The starting design was a nanobody modelled against a GTPase from Oxalobacteraceae, with all three of its CDR loops on the target.

Target sequence: MTTATLVTGGTAASREAAIHSLLDSSATAVILEGLPDGHPLLDTSAFPSLQLSRIAPGCLCCTGNLVMRVTLNRLLRTRPERLYIGVASDEHLPALRTFLQSAPYDRLLTLTDDVELT

Starting nanobody sequence: EVQLVESGGGLVQPGGSLTLSCAASGFTFSASSMAWYRQAPGKKRELVAGIAFNGPPHYMDSVKGRFTISRDNAKNSVYLQMNSLRAEDTAVYYCATPRHTGTRASHVWGQGTLVTVSS

Computed backbone of the complex, before any changes:
Amino acid sequence: MTTATLVTGGTAASREAAIHSLLDSSATAVILEGLPDGHPLLDTSAFPSLQLSRIAPGCLCCTGNLVMRVTLNRLLRTRPERLYIGVASDEHLPALRTFLQSAPYDRLLTLTDDVELT
Amino acid sequence: EVQLVESGGGLVQPGGSLTLSCAASGFTFSASSMAWYRQAPGKKRELVAGIAFNGPPHYMDSVKGRFTISRDNAKNSVYLQMNSLRAEDTAVYYCATPRHTGTRASHVWGQGTLVTVSS
């Protein structure tokens, strides 16, 4: 069972920084919505056990459920202990939570309280 | 039980320096990221700097070039070297590490150490 945490608010850079500060040595997957300005903190060469997927910003609830489903299925195949999702917009958070709490993901992951940035 | 104990706070003049220390116990320190947060009066607690379990640091823009975070896994300790201090750096500084228990994605916090930058 994967423990999943949404990281909300701030900027793409600040969400990545917050996830960087939450890492431990456990098997971890990260989904980042929003592209960094060219110097990412989460680099697979520095974090070789980290599974990282970067998704371009946009309306994830309208097209992102397909993108999110493909991405989640790929990342969850390895059964990571932790999943962090950096979310660019608060507008669609209820739809995203519903998606993650619905089959099949309700059997694969458990949501925590969000990490909310200012 | 996880414990974080901050020390090194005090009163300094603008432009001065301080080194904060955090002694950690009750968990596998070398496997965890560590961070410093601060809370100024009337403001929300904010991230200052973090250091990953395998060493890479990160700094918020307000402190880049002035603060340096480091860790010593042999001593279970994390440090914050603060140089070129400014009045706006006045805050209670907290050491933090992630706690991943149950459905809470929370931090464990120390009691904090006060830094006052004043002439």
């Amino acid at each position: 069972m994967t423990t999943a945490t949404l990281v909300t608010g701030g900027t793409a850079a600040s969400r990545e920084a917050a996830i960087h500060s939450l890492l431990d040595s456990s098997a971890t997957a990260v989904i980042l919505e929003g592209l960094p300005d060219g110097h990412p903190l989460l680099d697979t060469s520095a974090f070789p056990s980290l599974q990282l997927s970067r998704i371009a910003p946009g309306c994830l609830c309208c097209t992102g459920n397909l993108v999110m489903r493909v991405t989640l299925n790929r990342l969850l195949r390895t059964r990571p202990e932790r999943l962090y999702i950096g979310v660019a917009s608060d507008e669609h958070l209820p739809a995203l939570r519903t998606f993650l709490q619905s089959a099949p993901y309700d059997r694969l992951l458990t949501l925590t309280d969000d990490v909310e940035l200012t | 039980e996880v414990q974080l104990v901050e020390s090194g706070g005090g009163l300094v003049q603008p432009g001065g320096s301080l080194t904060l220390s955090c002694a950690a116990s009750g968990f596998t320190f070398s496997a965890s990221s560590m961070a410093w947060y601060r809370q100024a009066p009337g403001k929300k607690r904010e991230l200052v700097a973090g250091i990953a379990f395998n060493g890479p640091p990160h700094y918020m823009d307000s402190v880049k070039g002035r603060f340096t975070i480091s860790r010593d896994n042999a001593k279970n300790s994390v440090y914050l070297q603060m140089n070129s201090l400014r009045a706006e750096d006045t805050a209670v500084y907290y050491c933090a590490t992630p706690r991943h228990t149950g459905t809470r994605a929370s931090h464990v916090w120390g009691q904090g150490t006060l830094v006052t930058v004043s002439s």

Numbering is sequential along each chain and follows no antibody scheme. In CDR1, A31 and S33 made backbone hydrogen bonds with target S25 and L23, in the loop following a helix. CDR2 gathered around target F47 and reached A17 on that helix. CDR3 covered target L22 and extended to strand residues T5, R82 and Y84. Structures and effects on binding were all computed, not measured. Each variant was compared with the parent sequence, meaning the best design up to that point.

Against the target, the F53T form was predicted to perform far worse than the parent sequence. The ring of CDR2 residue F53 had lain across target L23, D24, S25 and F47, bridging two loop segments. The variant could not be placed reliably, and threonine was probably too short to fill that space.

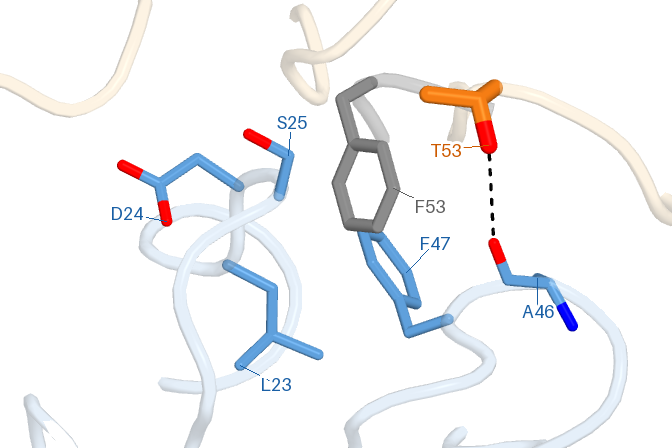
F53T near target L23, D24, S25 and F47, with the old side chain gray, the new one orange and target residues blue. These views use one predicted model apiece and draw its polar contacts as dashes; only those that persist from model to model count as bonds in the text.

Benchmarked against the parent sequence, the A52L variant ranked lower for predicted binding. The methyl group of A52, in CDR2, had rested against target F47. No dependable pose emerged with leucine, suggesting that the site had little room for a larger side chain, even a hydrophobic one.

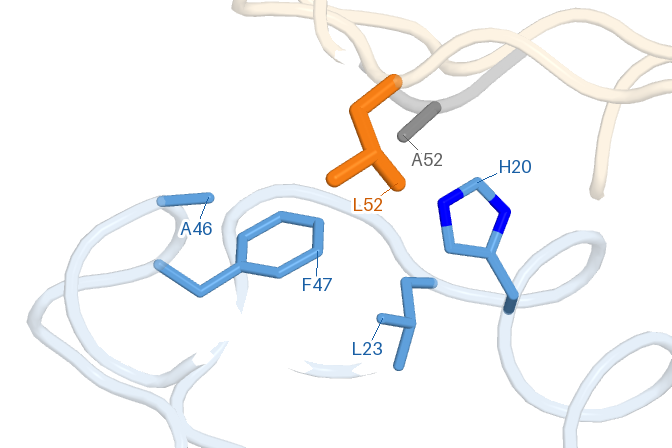
A52L with target H20, L23, A46 and F47.

The S32N variant was predicted to bind the target better and became the parent sequence. Serine and asparagine at this CDR1 position both only grazed target L23 and D24, so local contacts did not explain the gain. Elsewhere, binder framework residue L47 came against target A17 and binder H107 gained a hydrogen bond to target S21, possibly reflecting a small shift in seating.

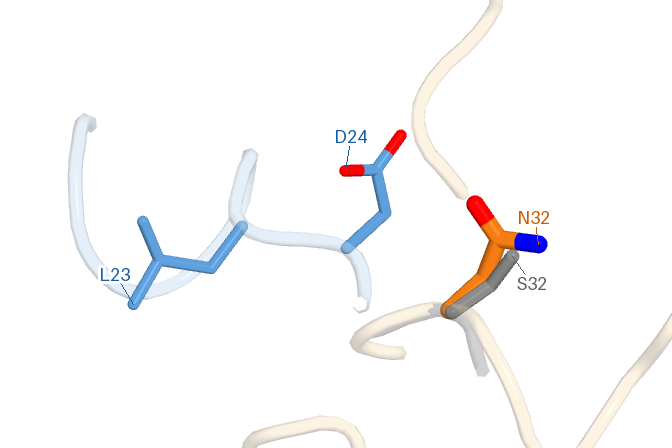
S32N beside target L23 and D24.

The computed effect of H100Y, R104L and S106R together on binding was strongly negative. Of these CDR3 residues, H100 had been the most engaged, hydrogen bonding to target R82, Y84 and the L22 backbone, whereas R104 and S106 had been peripheral. The variant had no reliable pose. Tyrosine may have been unable to reproduce the compact bonding geometry of histidine, but the changes were not tested separately.

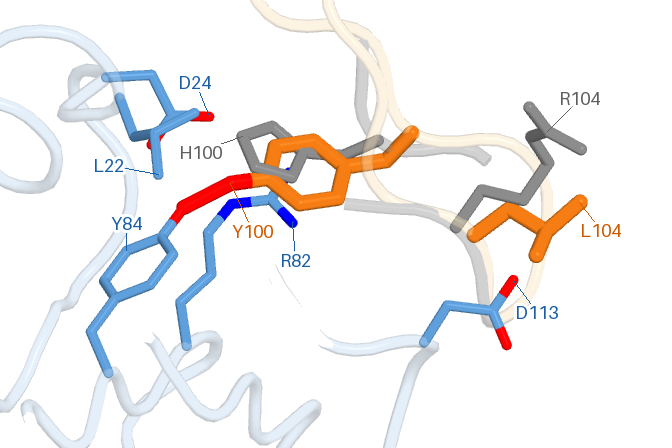
H100Y and R104L with target L22, R82, Y84 and D113.

The form combining H58D, H100F and T103G was predicted to perform far worse than the parent sequence. Its placement was uncertain, and each change had a plausible cost. Aspartate put a charge where binder H58 had met the nonpolar target residues A17 and L41. Phenylalanine lacked the hydrogen-bonding nitrogens of binder H100, and glycine may have loosened the backbone pairing of binder T103 with target D113.

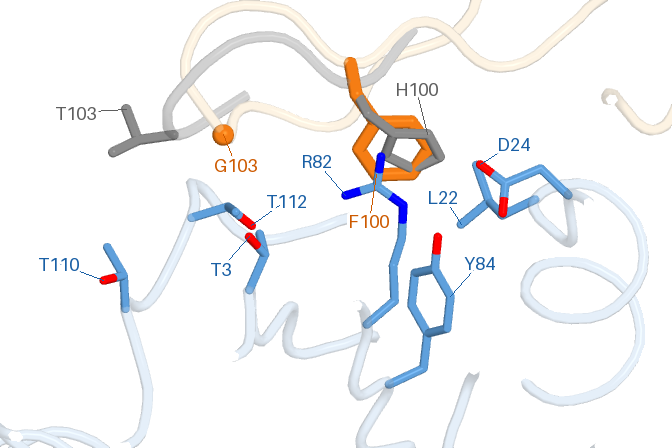
H100F and T103G with target L22, R82, Y84 and T112.

Compared with the parent sequence, the S33T variant ranked about equally for predicted binding and was not retained. In CDR1, S33 had hydrogen bonded to the backbone of target H20 and L23 while touching S21. Threonine, which also carries a hydroxyl, preserved the bonds to L23 and the S21 contact, and exchanged the H20 bond for packing.

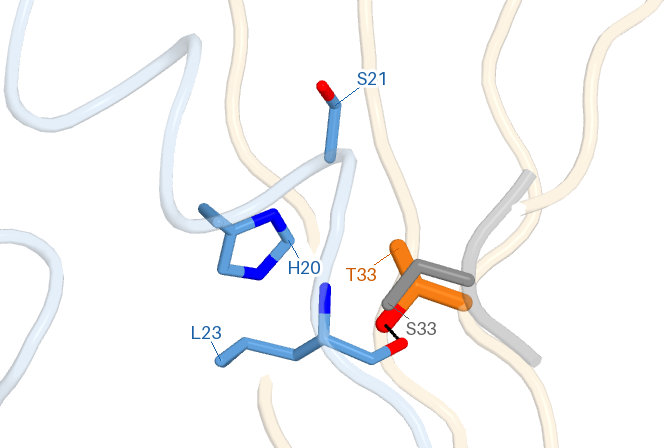
S33T against target H20, S21 and L23.

The F53L variant was predicted to bind the target about as well, and phenylalanine stayed. Leucine gave up the ring's packing on target L23, D24 and S25 and only brushed F47. Other contacts rearranged: binder N54 lost its hydrogen bond to target A46, while binder Y37 gained one to target S21. Such exchanges, with leucine's greater hydrophobic bulk, may explain why it was tolerated where threonine was not.

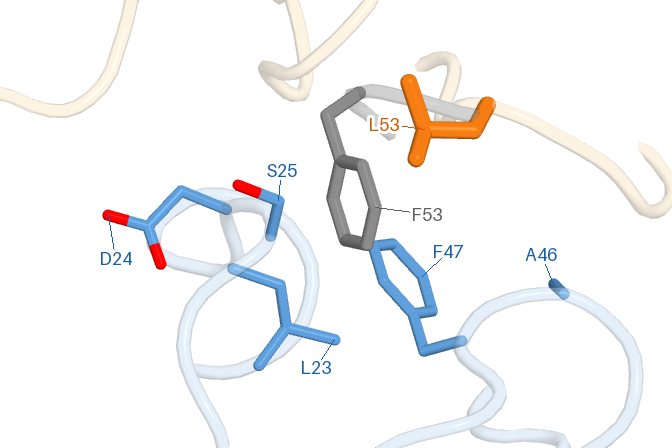
F53L with target L23, D24, S25, A46 and F47.

The modelled effect of A105H on binding was neutral. In CDR3, A105 had touched target T5 and T112; histidine kept both, added a hydrogen bond to T5 and reached target Y84. However, binder L47 left target A17, and binder H107 lost its contacts with target S21 and L22. Gains and losses apparently cancelled, and the change was not adopted.

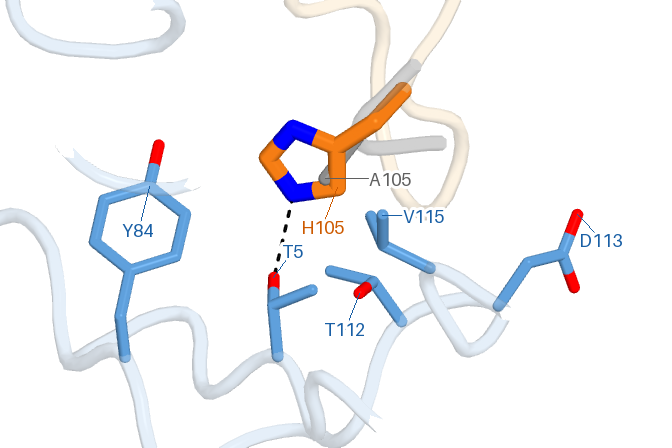
A105H among target T5, Y84, T112 and V115.

Against the target, the H107F form was predicted to perform on a par with the parent sequence. CDR3 residue H107 had hydrogen bonded to target S21 and leaned on L22, while phenylalanine packed against both. Ring packing on this helix seemed able to substitute for the polar bond. Histidine was kept.

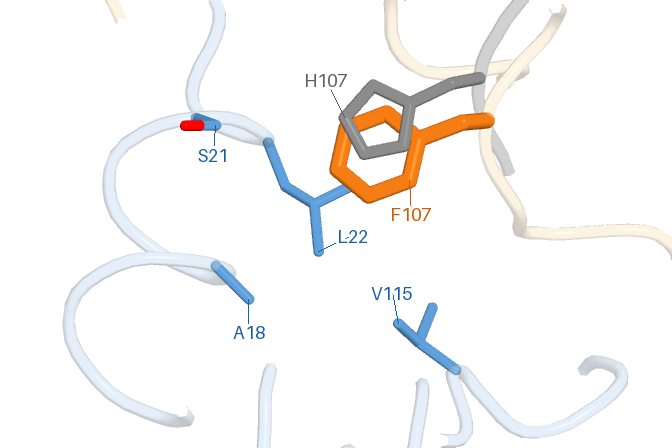
H107F beside target A18, S21, L22 and V115.

Benchmarked against the parent sequence, the S33L variant ranked far lower for predicted binding. Binder S33 had sat close against the backbone of target H20 and L23. Leucine, which yielded no trustworthy pose, removed the hydroxyl and probably crowded this tight junction.

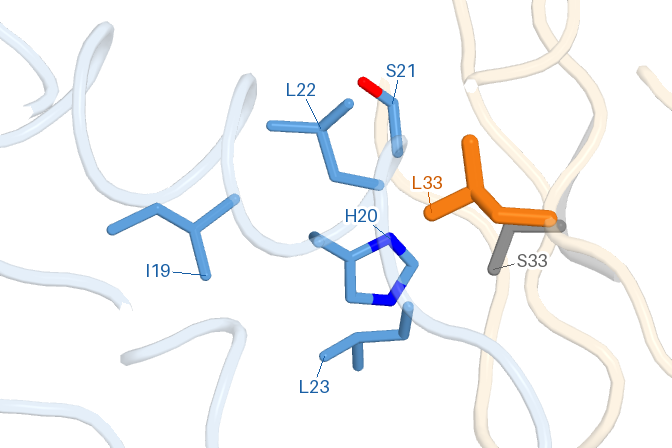
S33L laid onto the parent's pose, with target H20, S21, L22 and L23.

The S33D variant was predicted to bind the target far worse. It too lacked a reliable pose. Aspartate is polar, but its carboxylate cannot donate a hydrogen bond as serine does and would likely be repelled by the backbone carbonyls of target H20 and L23. Polarity alone appeared insufficient here.

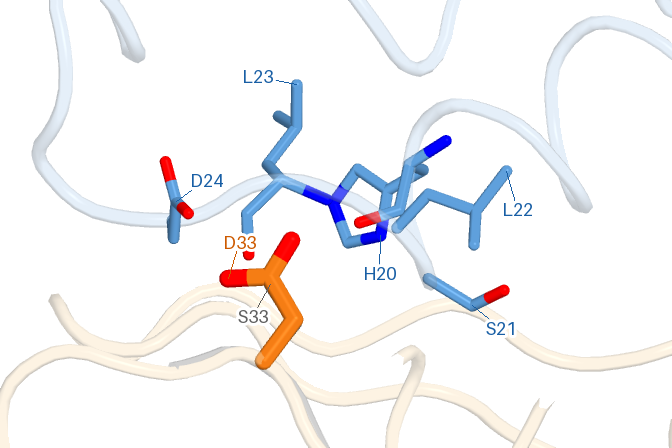
S33D laid onto the parent's pose, with target H20, S21, L23 and D24.

The computed effect of combining S33F, F53N and H107T was strongly negative. No well-defined complex resulted. The changes put a bulky ring at the CDR1 junction with target L23, a small polar group where CDR2 had covered target L23 to S25, and a shorter CDR3 side chain opposite target L22. Earlier single changes made the first two plausible causes, although their shares could not be separated.

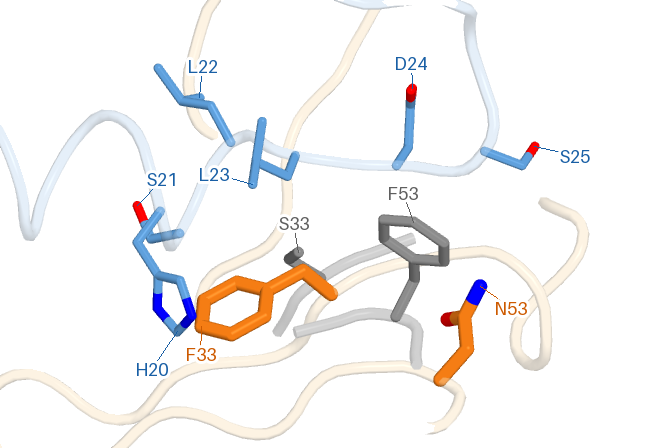
S33F and F53N along target H20 to S25.

Against the target, the F53R form was expected to perform worse than the parent sequence. Arginine only skimmed target D24, S25 and P48, in place of the ring's packing on L23 to S25. Binder A31 lost its backbone bond to target S25, and binder N54 lost its contacts with target A46 and F47. A flexible, charged side chain seemed to support these neighbours poorly, despite new hydrogen bonds to target S21 elsewhere.

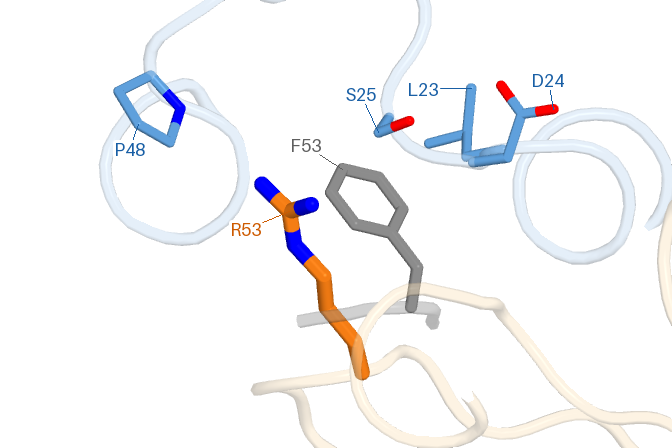
F53R with target L23, D24, S25 and P48.

Relative to the parent sequence, the A105V variant ranked higher for predicted binding and was carried forward alongside S32N. Where alanine had met target T5 and T112, valine packed against L22, T112 and V115. Its branched side chain probably filled a hydrophobic space between helix and strand. This apparently outweighed the loss of binder H107's contacts with target S21 and L22, and of binder H100's bond to the L22 backbone.

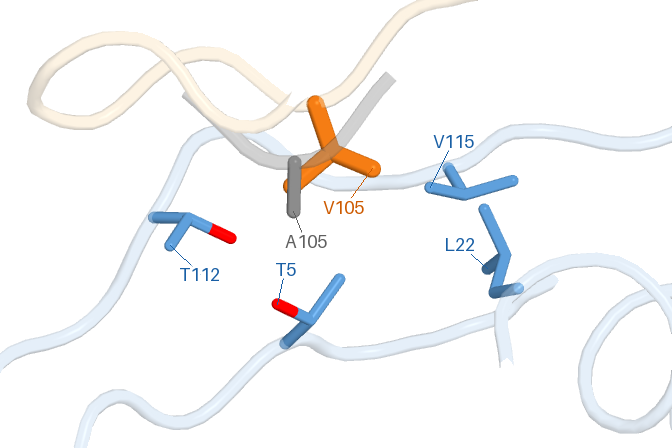
A105V among target T5, L22, T112 and V115.

The P57T variant was predicted to bind the target about as well. Both proline and threonine at this CDR2 position made only marginal contact with target H20, so there was probably little to gain or lose. Proline remained.

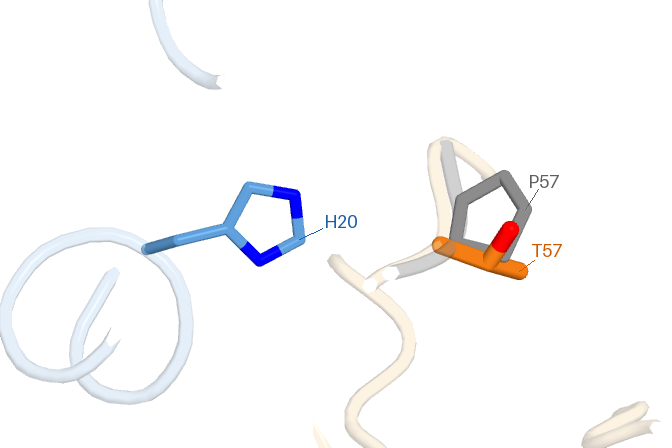
P57T next to target H20.

The modelled effect of N32S, P56H and H58Y together on binding was positive, and this variant became the parent sequence. In CDR2, P56 had rested on target A46 and F47. Histidine kept those contacts, reached target L41, and hydrogen bonded to target H20 through both backbone and side chain. Binder Y58 retained the packing of H58 on target A17, H20 and L41 but not its hydrogen bond to H20, so that role passed to position 56. Binder position 32, restored to serine, stayed peripheral, and binder H107 regained target S21 and L22. The CDR2 pair offered the likeliest explanation, but no change was isolated.

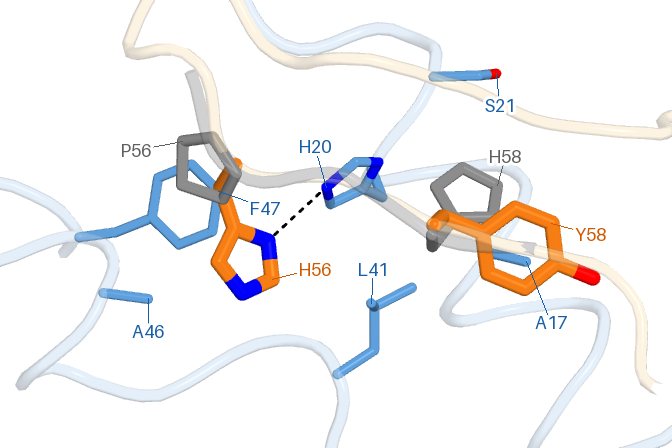
P56H and H58Y with target A17, H20, L41, A46 and F47.

Against the target, the P98V form was predicted to perform on a par with the parent sequence and was not kept. Both small nonpolar residues covered target L22 from CDR3. Binder V105 lost packing on target T5 and L22, and binder H107 lost its bond to target S21, without an evident net cost.

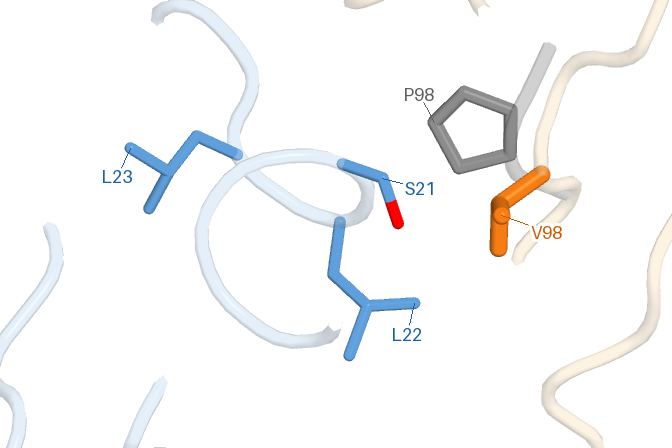
P98V beside target S21, L22 and L23.

Benchmarked against the parent sequence, the variant with A31S, H56Y and Y58H ranked far lower for predicted binding. Binder S31 preserved the backbone bond to target S25. Binder Y56 kept its packing and backbone bond but lost the side-chain hydrogen bond to target H20, and binder H58 touched target A17 and L41 without covering H20. Contacts from binder L47, V105 and H107 were also lost. A weaker hold on H20 was a plausible cause, though no single change could be blamed.

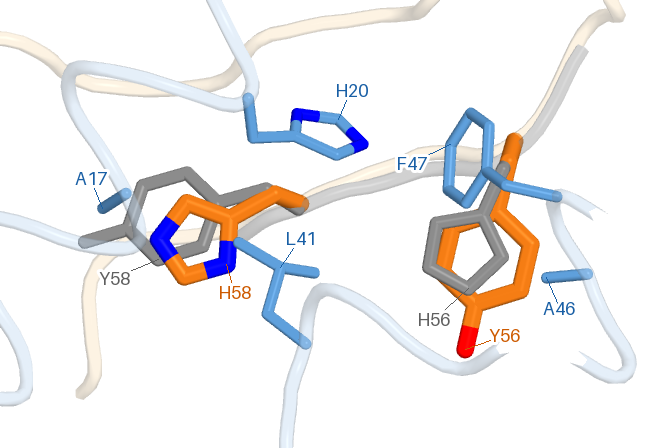
H56Y and Y58H with target A17, H20, L41, A46 and F47.

The Y58G variant was predicted to bind the target worse. The CDR2 tyrosine had spanned target A17, H20 and L41, whereas glycine scarcely reached the latter two, and binder H107 again disengaged from target S21 and L22. The result suggested that the ring contributed useful packing, and tyrosine was retained.

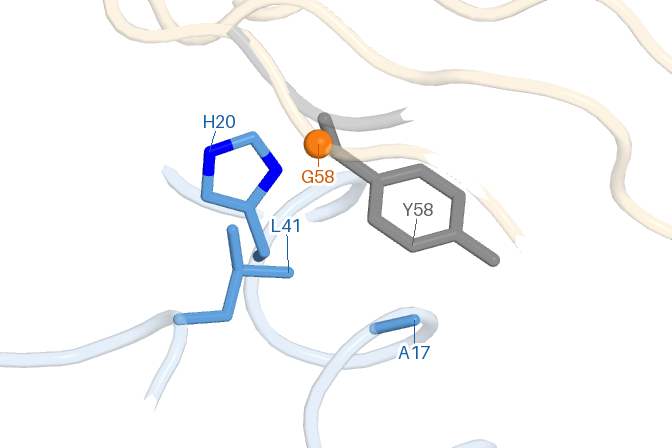
Y58G with target A17, H20 and L41.

The best design overall differed from the start by P56H, H58Y and A105V, position 32 having returned to serine. It ranked far above the starting design for predicted binding, and its interface was modelled with confidence.

Final nanobody sequence: EVQLVESGGGLVQPGGSLTLSCAASGFTFSASSMAWYRQAPGKKRELVAGIAFNGHPYYMDSVKGRFTISRDNAKNSVYLQMNSLRAEDTAVYYCATPRHTGTRVSHVWGQGTLVTVSS

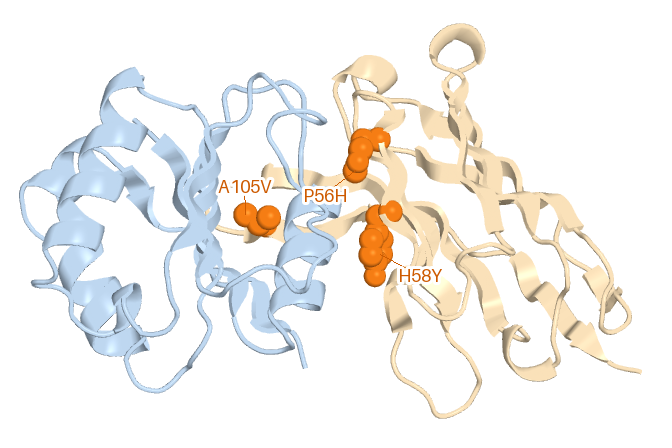
The whole final complex, with the target pale blue, the binder pale orange and the side chains of binder H56, Y58 and V105 as orange spheres.

Overall, the predictions favored a binder that paired with the backbone of the target's L23 to S25 loop and packed around the preceding helix. Binder position 33 called for a small hydroxyl residue, serine or threonine, and position 52 for a small side chain such as alanine. Position 53 suited a sizeable hydrophobic residue, phenylalanine or leucine. Around target H20, the preferred combination was a hydrogen-bonding histidine at binder position 56 with a tyrosine ring at 58. In CDR3, valine was favored at 105, between target L22 and V115, while histidine at 100 appeared worth preserving opposite target R82 and Y84, although it was only replaced in combination. Binder positions 57, 98 and 107 tolerated threonine, valine and phenylalanine, respectively. The predictions disfavored bulk or negative charge at 33, leucine at 52, a small polar or long charged residue at 53, and removal of the ring at 58.